Designing a nanobody against a Helicobacter DUF2147 protein

The surface this nanobody covers on its target, a DUF2147 domain-containing protein from Helicobacter, brings together strands, loops and short helices. It is rich in acidic side chains, with arginines and aromatic rings among them.

Target sequence: MRFILFCLFLCIGFTKDISGYYLLPKNEKGIESIVRIFKHDQKYYAYGFASKDGKSAGLDIKNPDATLRNREVRGILFVWDLENQENSNKFFNGRIYNYADGKTYYLKGESIDDMLIFKASVDSKGLFGKTLKWKKMTDEEMRDFIDKDVYFDDVQLQLDKKRK

Starting nanobody: QVQLQESGGGLVQAGGSLRLSCAASGSTSRIVTMGWYRQAPGKQRELLASILGDGYTIYADSVKDRFTISRDNAKNTVYLQINSLKPEDTAVYYCNSLVRVRPLANKDYWGQGTQVTVSS

The two are predicted to dock like this:
Amino acid sequence: MRFILFCLFLCIGFTKDISGYYLLPKNEKGIESIVRIFKHDQKYYAYGFASKDGKSAGLDIKNPDATLRNREVRGILFVWDLENQENSNKFFNGRIYNYADGKTYYLKGESIDDMLIFKASVDSKGLFGKTLKWKKMTDEEMRDFIDKDVYFDDVQLQLDKKRK
Amino acid sequence: QVQLQESGGGLVQAGGSLRLSCAASGSTSRIVTMGWYRQAPGKQRELLASILGDGYTIYADSVKDRFTISRDNAKNTVYLQINSLKPEDTAVYYCNSLVRVRPLANKDYWGQGTQVTVSS
């Protein structure tokens, strides 16, 4: 009986780690947000903390939870539970909160070069939604913004609350 | 209210290495980042490396292949390993800490600096 070299079927590519800082395109208020993606317990999360020109996004006034409406948009954990499809550049099962309308959408997408191409949708299959393009920032580009980042435990606290 | 103390500077020959240390004390519970800067005579202070509370690191392009920032969480201490030193690396090296002082406000704290001198 010939020995089957099963190890060759386990030589698979590793998932690209998308953790880092990203620049979002201008929104309807003219704000180019700077956001951070980080990995926690095999899933990806994101928060925004600055804008390219220093303009503030203001308060979270559209939030469906009235107790959150006086918080700053800065530092909100607005992407959570995004999973990577193993051995791929594809991502799925995420959620994204949009402070501009107070709504939470389903999030999926893919990483291509220095871009994250996301689809944010009302349906879990991604049929009715919008495409978002996030550009990864280099460390050099981030040097002028790192002093505007937030205390990470404040972000962690929001992550812990989503366990409910 | 944060105090920063650098150590580990000195005179070293080109091609050599040093390990700089920065111990933080005082009100250190809300440190956002710690980092290293340097300033040569007649030059502006420049950022070399930063480390975030969860360990994410950022480097200046000019030093990314030679310098390594790291942290000991238990001691509130950051290190800068500086390798393959060149005479142009001669400067005063400063530790910096960014600390959240109110929910929406950060404040920078600086050490007194440690001299690094690289001879030919």

Numbering runs sequentially along each chain and follows no antibody scheme. The binder's CDR1 loop lies against target residues Asp149, Val150 and Tyr151. CDR2 covers the target's Gly20, Tyr21 and Arg36 on the strands and reaches the helices, while CDR3 meets its Glu72, Asp147 and Asp154.

Nothing here has been tested at the bench: the structures and all changes in binding are a model's predictions. Each variant is built from, and compared with, the current lead, which at first is the starting nanobody.

What happens with glutamate in place of Ile31, isoleucine in place of Tyr56 and lysine in place of Arg100? The binder's Ile31 grazes target Tyr151, Tyr56 rests on target Gly20 and Tyr21, and Arg100 lies against target Tyr151 while forming a salt bridge to target Asp154.

Result: Computed binding goes down sharply, and the variant cannot be placed reliably on the target. No single substitution can be blamed.

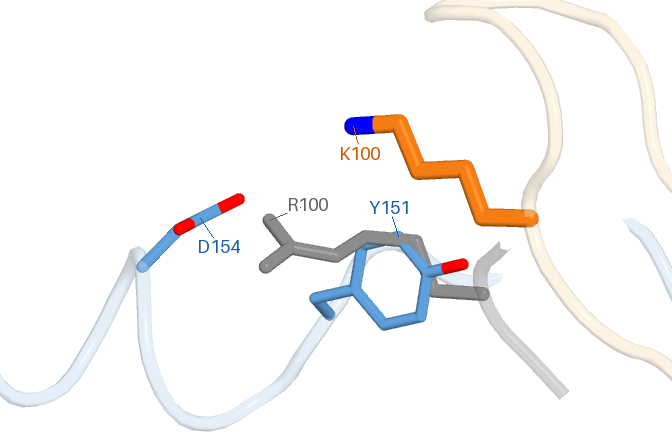
Lysine in place of Arg100, with the old side chain gray, the new one orange and target Tyr151 and Asp154 blue. Dashes in these pictures mark polar contacts in a single prediction; only those that persist from model to model count as bonds in the text.

How does tryptophan in place of Tyr56 fare? This CDR2 tyrosine covers target Gly20 and Tyr21.

Result: Computed binding goes down, leaving the bound arrangement uncertain. The larger double ring may fit poorly against this stretch of strand.

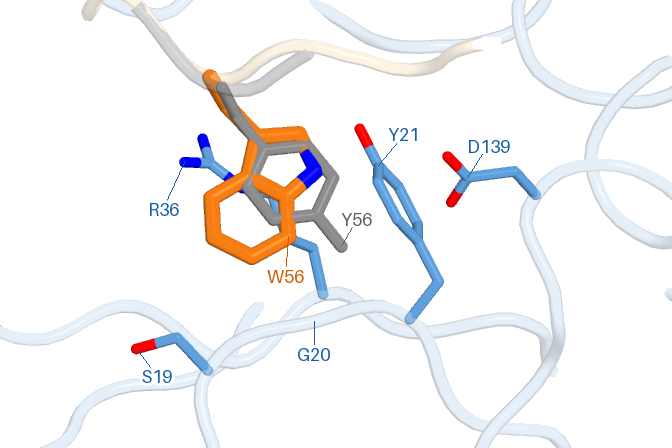
Tryptophan in place of Tyr56, near target Gly20, Tyr21 and Arg36.

What follows from aspartate in place of Arg30, glutamine in place of Val32 and tyrosine in place of Asp54? In CDR1, Arg30 leans on target Tyr151 and Val32 on target Asp149 through Tyr151. In CDR2, Asp54 pairs with target Arg36 and touches target Phe152.

Result: Computed binding goes far down, with no dependable model of the complex. Losing a salt bridge and bringing negative charge toward an acidic surface could both contribute, but their effects are not separated.

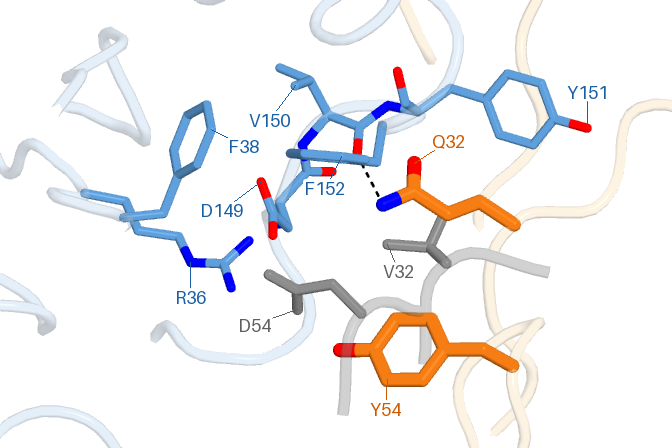
Glutamine in place of Val32 and tyrosine in place of Asp54, with target Arg36 and Asp149 through Phe152.

What about phenylalanine in place of Tyr56? This removes only the hydroxyl from the ring over target Gly20 and Tyr21.

Result: Computed binding goes down, and the binder's position becomes unclear. The hydroxyl appears to matter, although the modelled contacts show no hydrogen bond that would explain why.

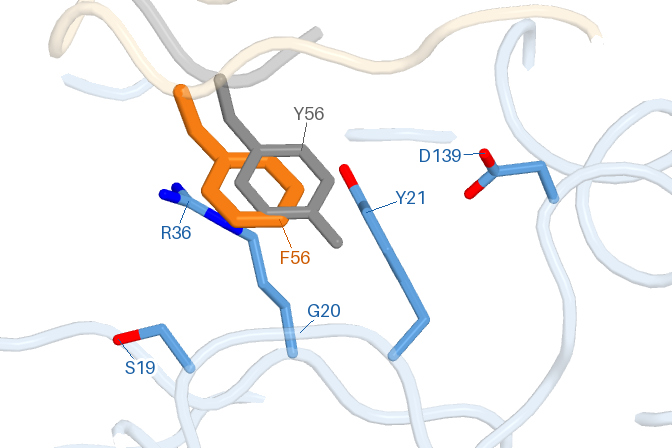
Phenylalanine in place of Tyr56, beside target Gly20, Tyr21 and Arg36.

What does tyrosine in place of Asn106 do? This CDR3 asparagine hydrogen-bonds to the backbone of target Asp147 and Asp149.

Result: Computed binding goes down steeply, and no trustworthy complex emerges. A compact amide can donate two hydrogen bonds at close range, a geometry that a bulky ring probably cannot reproduce.

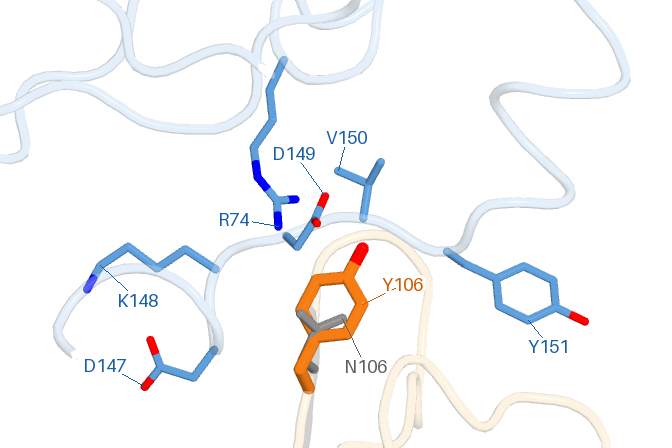
Tyrosine in place of Asn106, with target Arg74 and Asp147 through Tyr151.

How does the binder respond to alanine in place of Val32? The valine nestles against target Asp149, Val150 and Tyr151.

Result: Computed binding goes down. Of those three partners, alanine keeps only Asp149. Binder Thr33 gains a hydrogen bond to that aspartate, binder Leu52 trades contact with target Arg36 for contact with it too, and binder Ile58 loses target Ile146. Valine's two extra carbons seem to help seat the surrounding interface.

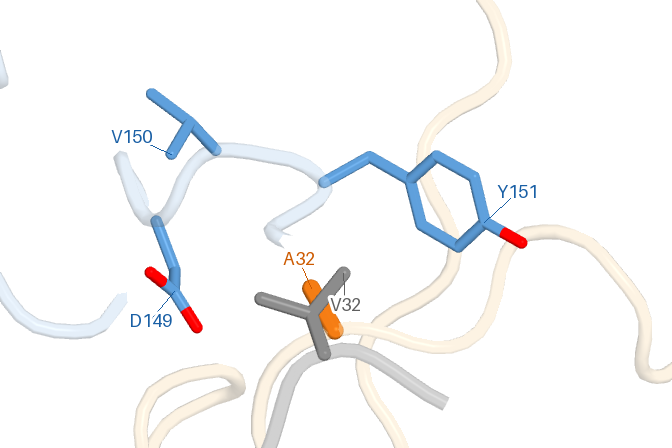
Alanine in place of Val32, facing target Asp149, Val150 and Tyr151.

What comes of phenylalanine in place of Arg100? This CDR3 arginine lies along target Tyr151 and forms a salt bridge with target Asp154.

Result: Computed binding goes down a long way, and the new contacts cannot be read reliably. A ring might still meet the tyrosine, but it offers the aspartate no positive charge, which is a likely cost.

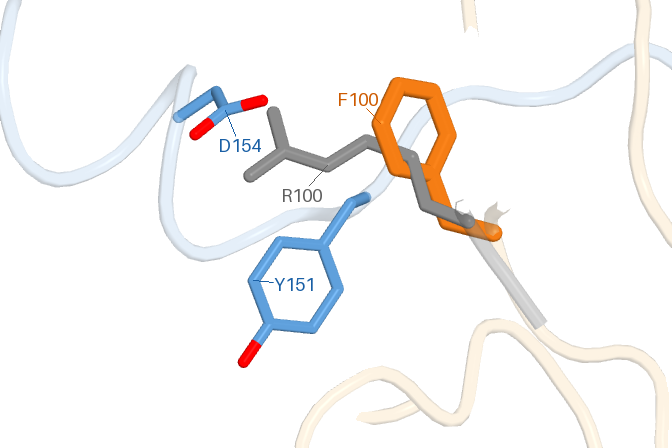
Phenylalanine in place of Arg100, with target Tyr151 and Asp154.

What changes with isoleucine in place of Arg30? This CDR1 arginine also rests against target Tyr151.

Result: Computed binding goes down, without a clear bound position. Arginine's long chain and flat, charged tip may suit the aromatic ring better than a short, branched side chain does.

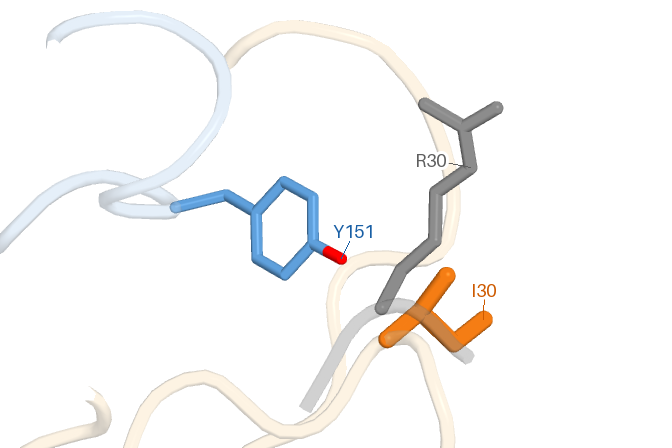
Isoleucine in place of Arg30, next to target Tyr151.

What is the effect of aspartate in place of Leu52, tryptophan in place of Tyr56 and tyrosine in place of Pro103? Binder Leu52 contacts target Arg36, Tyr56 covers target Gly20 and Tyr21, and Pro103 in CDR3 just brushes target Arg74.

Result: Computed binding goes down heavily, and the complex is unresolved. Tryptophan alone costs less, suggesting that one or both of the other substitutions add to the loss.

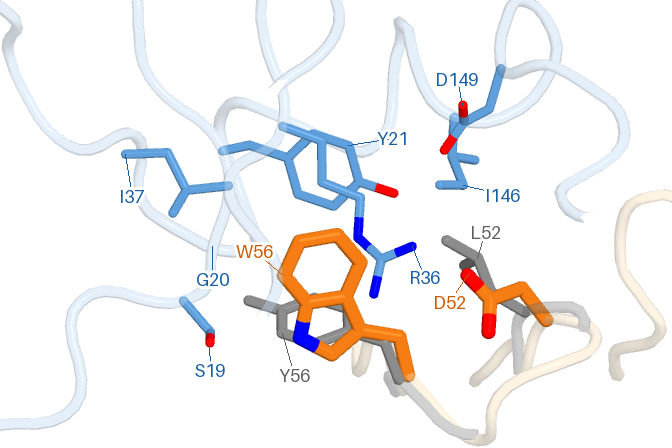
Tryptophan in place of Tyr56 and aspartate in place of Leu52, laid onto the earlier design's pose near target Gly20, Tyr21, Arg36 and Ile146.

How does methionine in place of Asp54 turn out? The aspartate forms a salt bridge to target Arg36 and sits against target Phe152.

Result: Computed binding goes down sharply, with no reliable placement. Methionine could offer nonpolar contact, but that apparently cannot replace the charge pair.

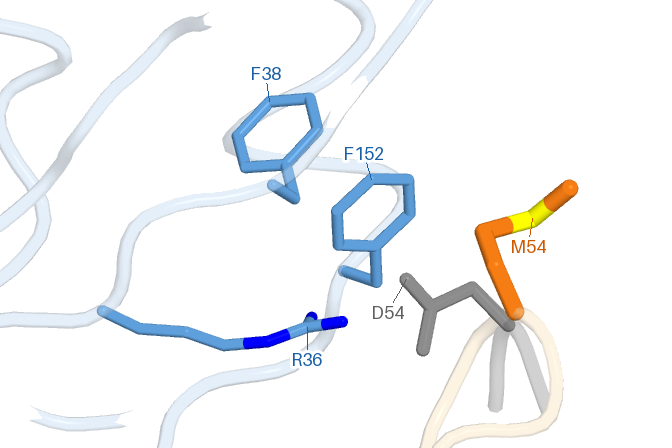
Methionine in place of Asp54, overlaid on the earlier design's pose with target Arg36, Phe38 and Phe152.

What happens with proline in place of Leu98? This leucine, near the start of CDR3, lies against target Asp147.

Result: Computed binding goes far down, and the model cannot settle on a complex. Proline restricts the backbone and lacks an amide hydrogen, so it may distort the base of the loop.

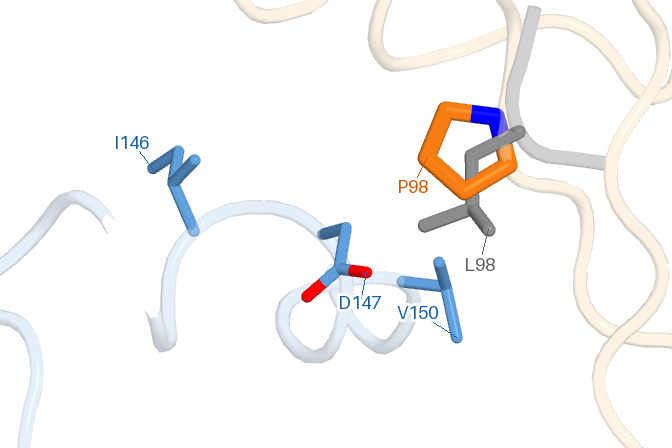
Proline in place of Leu98, near target Ile146, Asp147 and Val150.

What does isoleucine in place of Leu104 do? This CDR3 leucine rests on target Glu72.

Result: Computed binding goes up sharply, and this variant becomes the current lead. Isoleucine still meets Glu72, while the binder's framework Leu47 loses contact with target Arg143. These contacts do not explain the gain, though branching nearer the backbone might steady CDR3.

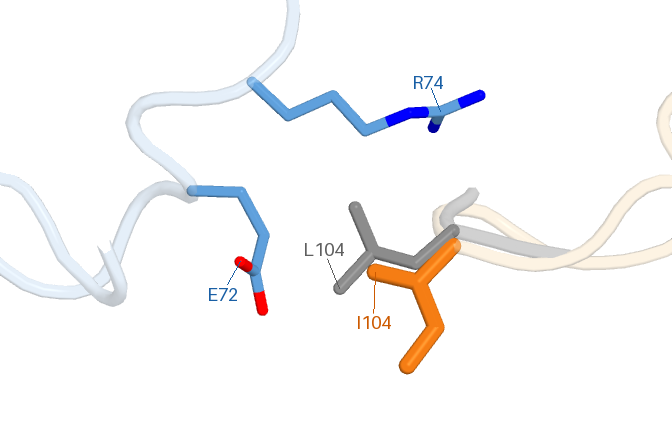
Isoleucine in place of Leu104, with target Glu72 and Arg74.

How does asparagine in place of Leu98 fare? The leucine presents a nonpolar surface to target Asp147.

Result: Computed binding stays about level, so the current lead is unchanged. Asparagine keeps the contact and adds a hydrogen bond to the backbone of Asp147, and binder Leu47 regains target Arg143. However, binder Asp108 now sits close to target Asp147, and their repulsion may offset the gains.

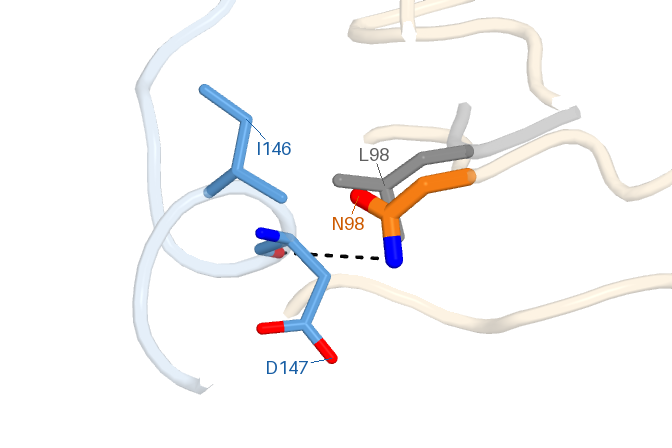
Asparagine in place of Leu98, beside target Ile146 and Asp147.

What about aspartate in place of Tyr56? In the current lead, the tyrosine spreads across target Ser19, Gly20, Tyr21 and Arg36.

Result: Computed binding goes down steeply, leaving no dependable bound structure. Any attraction to Arg36 seems insufficient to replace the ring's broad contact. Given the tryptophan and phenylalanine variants, the site appears to prefer tyrosine's particular size and polar tip.

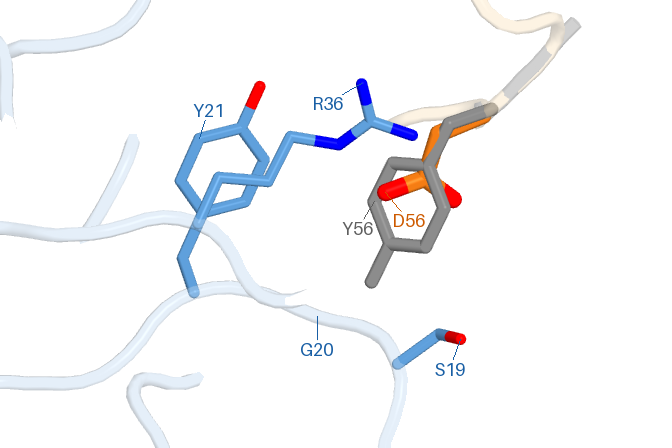
Aspartate in place of Tyr56, set onto the earlier design's pose with target Ser19, Gly20, Tyr21 and Arg36.

What comes of leucine in place of Ala105? This CDR3 alanine has no lasting contact with the target.

Result: Computed binding goes down. Leucine finds no consistent partner either, so the contacts offer no explanation. Extra bulk might disturb the loop between binder Ile104 and Asn106.

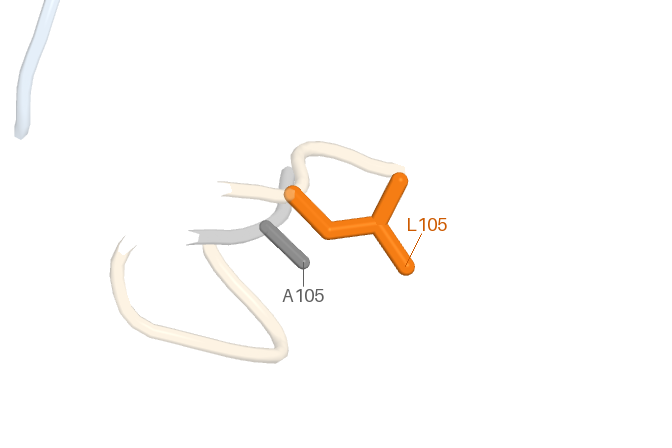
Leucine in place of Ala105, with no target residue near enough to draw.

What follows from serine in place of Thr33, asparagine in place of Leu98 and threonine in place of Asp108? Thr33 in CDR1 skims target Ile146, Leu98 meets target Asp147, and Asp108 in CDR3 has no regular target partner in the current lead.

Result: Computed binding goes up, and all three substitutions enter the current lead. Ser33 still only skims Ile146, Asn98 lies against Asp147, and Thr108 makes no persistent contact. Binder Leu47 again reaches target Arg143. Removing a negative charge may help accommodate Asn98, but this variant alone cannot assign credit.

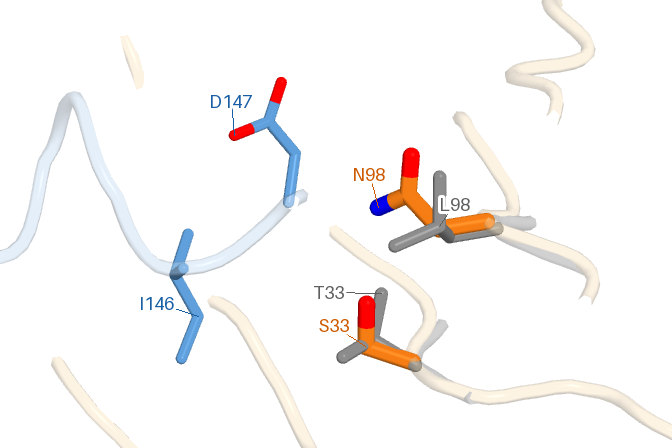
Asparagine in place of Leu98 and serine in place of Thr33, with target Ile146 and Asp147.

What is the effect of threonine in place of Ser33? This restores the starting residue where the serine lightly touches target Ile146.

Result: Computed binding goes up, making this variant the current lead. Threonine's contact with Ile146 is just as faint, so contacts do not account for the change. Serine evidently is not needed for the preceding gain. This design also differs only at position 108 from the Asn98 variant that stayed level, which points to a benefit from Thr108 in that setting, plausibly by relieving repulsion from target Asp147.

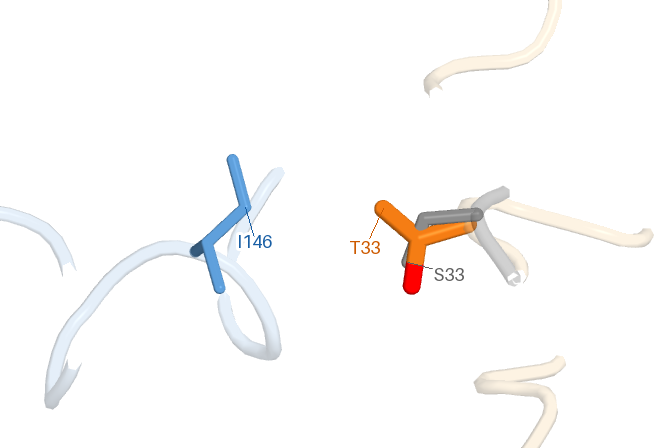
Threonine in place of Ser33, near target Ile146.

How does aspartate in place of Asn106 turn out? The two are similar in shape, and the asparagine hydrogen-bonds to the backbone of target Asp147 and Asp149.

Result: Computed binding goes down sharply, and the binder has no reliable position. Charged aspartate cannot donate side-chain hydrogen bonds and would sit among the target's acids. Together with the tyrosine variant, this suggests that the amide itself matters.

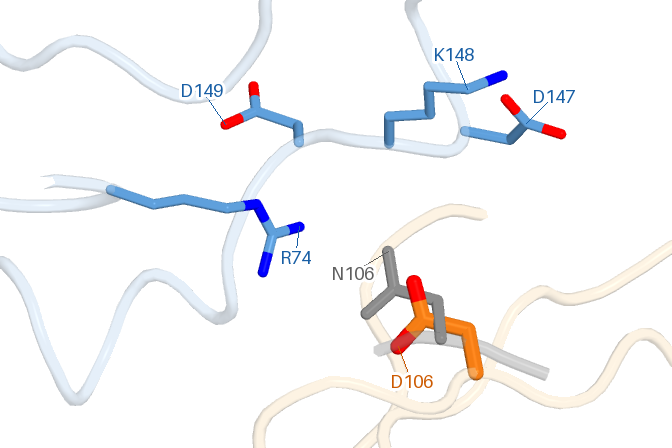
Aspartate in place of Asn106, with target Arg74, Asp147, Lys148 and Asp149.

The best design overall carries asparagine in place of Leu98, isoleucine in place of Leu104 and threonine in place of Asp108. Its computed binding is far above that of the starting nanobody, and its interface is predicted with confidence.

Final nanobody: QVQLQESGGGLVQAGGSLRLSCAASGSTSRIVTMGWYRQAPGKQRELLASILGDGYTIYADSVKDRFTISRDNAKNTVYLQINSLKPEDTAVYYCNSNVRVRPIANKTYWGQGTQVTVSS

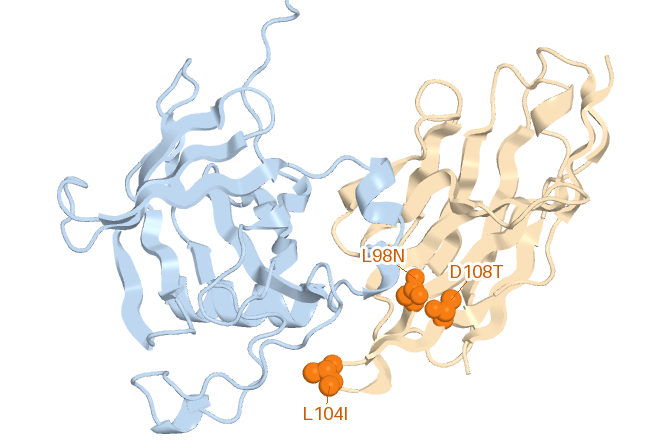
The whole final complex, with the target pale blue, the binder pale orange and side chains that differ from the start as orange spheres.

Against this target, the predictions favor a binder that keeps three polar anchors: an acid at position 54 for target Arg36, arginine at 100 for target Asp154 and Tyr151, and asparagine at 106 for the backbone of target Asp147 and Asp149. Around these, they favor closely fitted side chains: Arg30 against target Tyr151, Val32 on the loop that carries it, and Tyr56 over the target's strands. At position 104, facing target Glu72, isoleucine is strongly preferred to leucine.

The predictions also favor threonine over serine at binder position 33, a small residue at 105, and neutral threonine at 108 alongside Asn98. They argue against proline at 98, shrinking Val32, exchanging Tyr56 even for another aromatic residue, trading either salt bridge for nonpolar bulk, and placing negative charge beside target Asp147 and Asp149.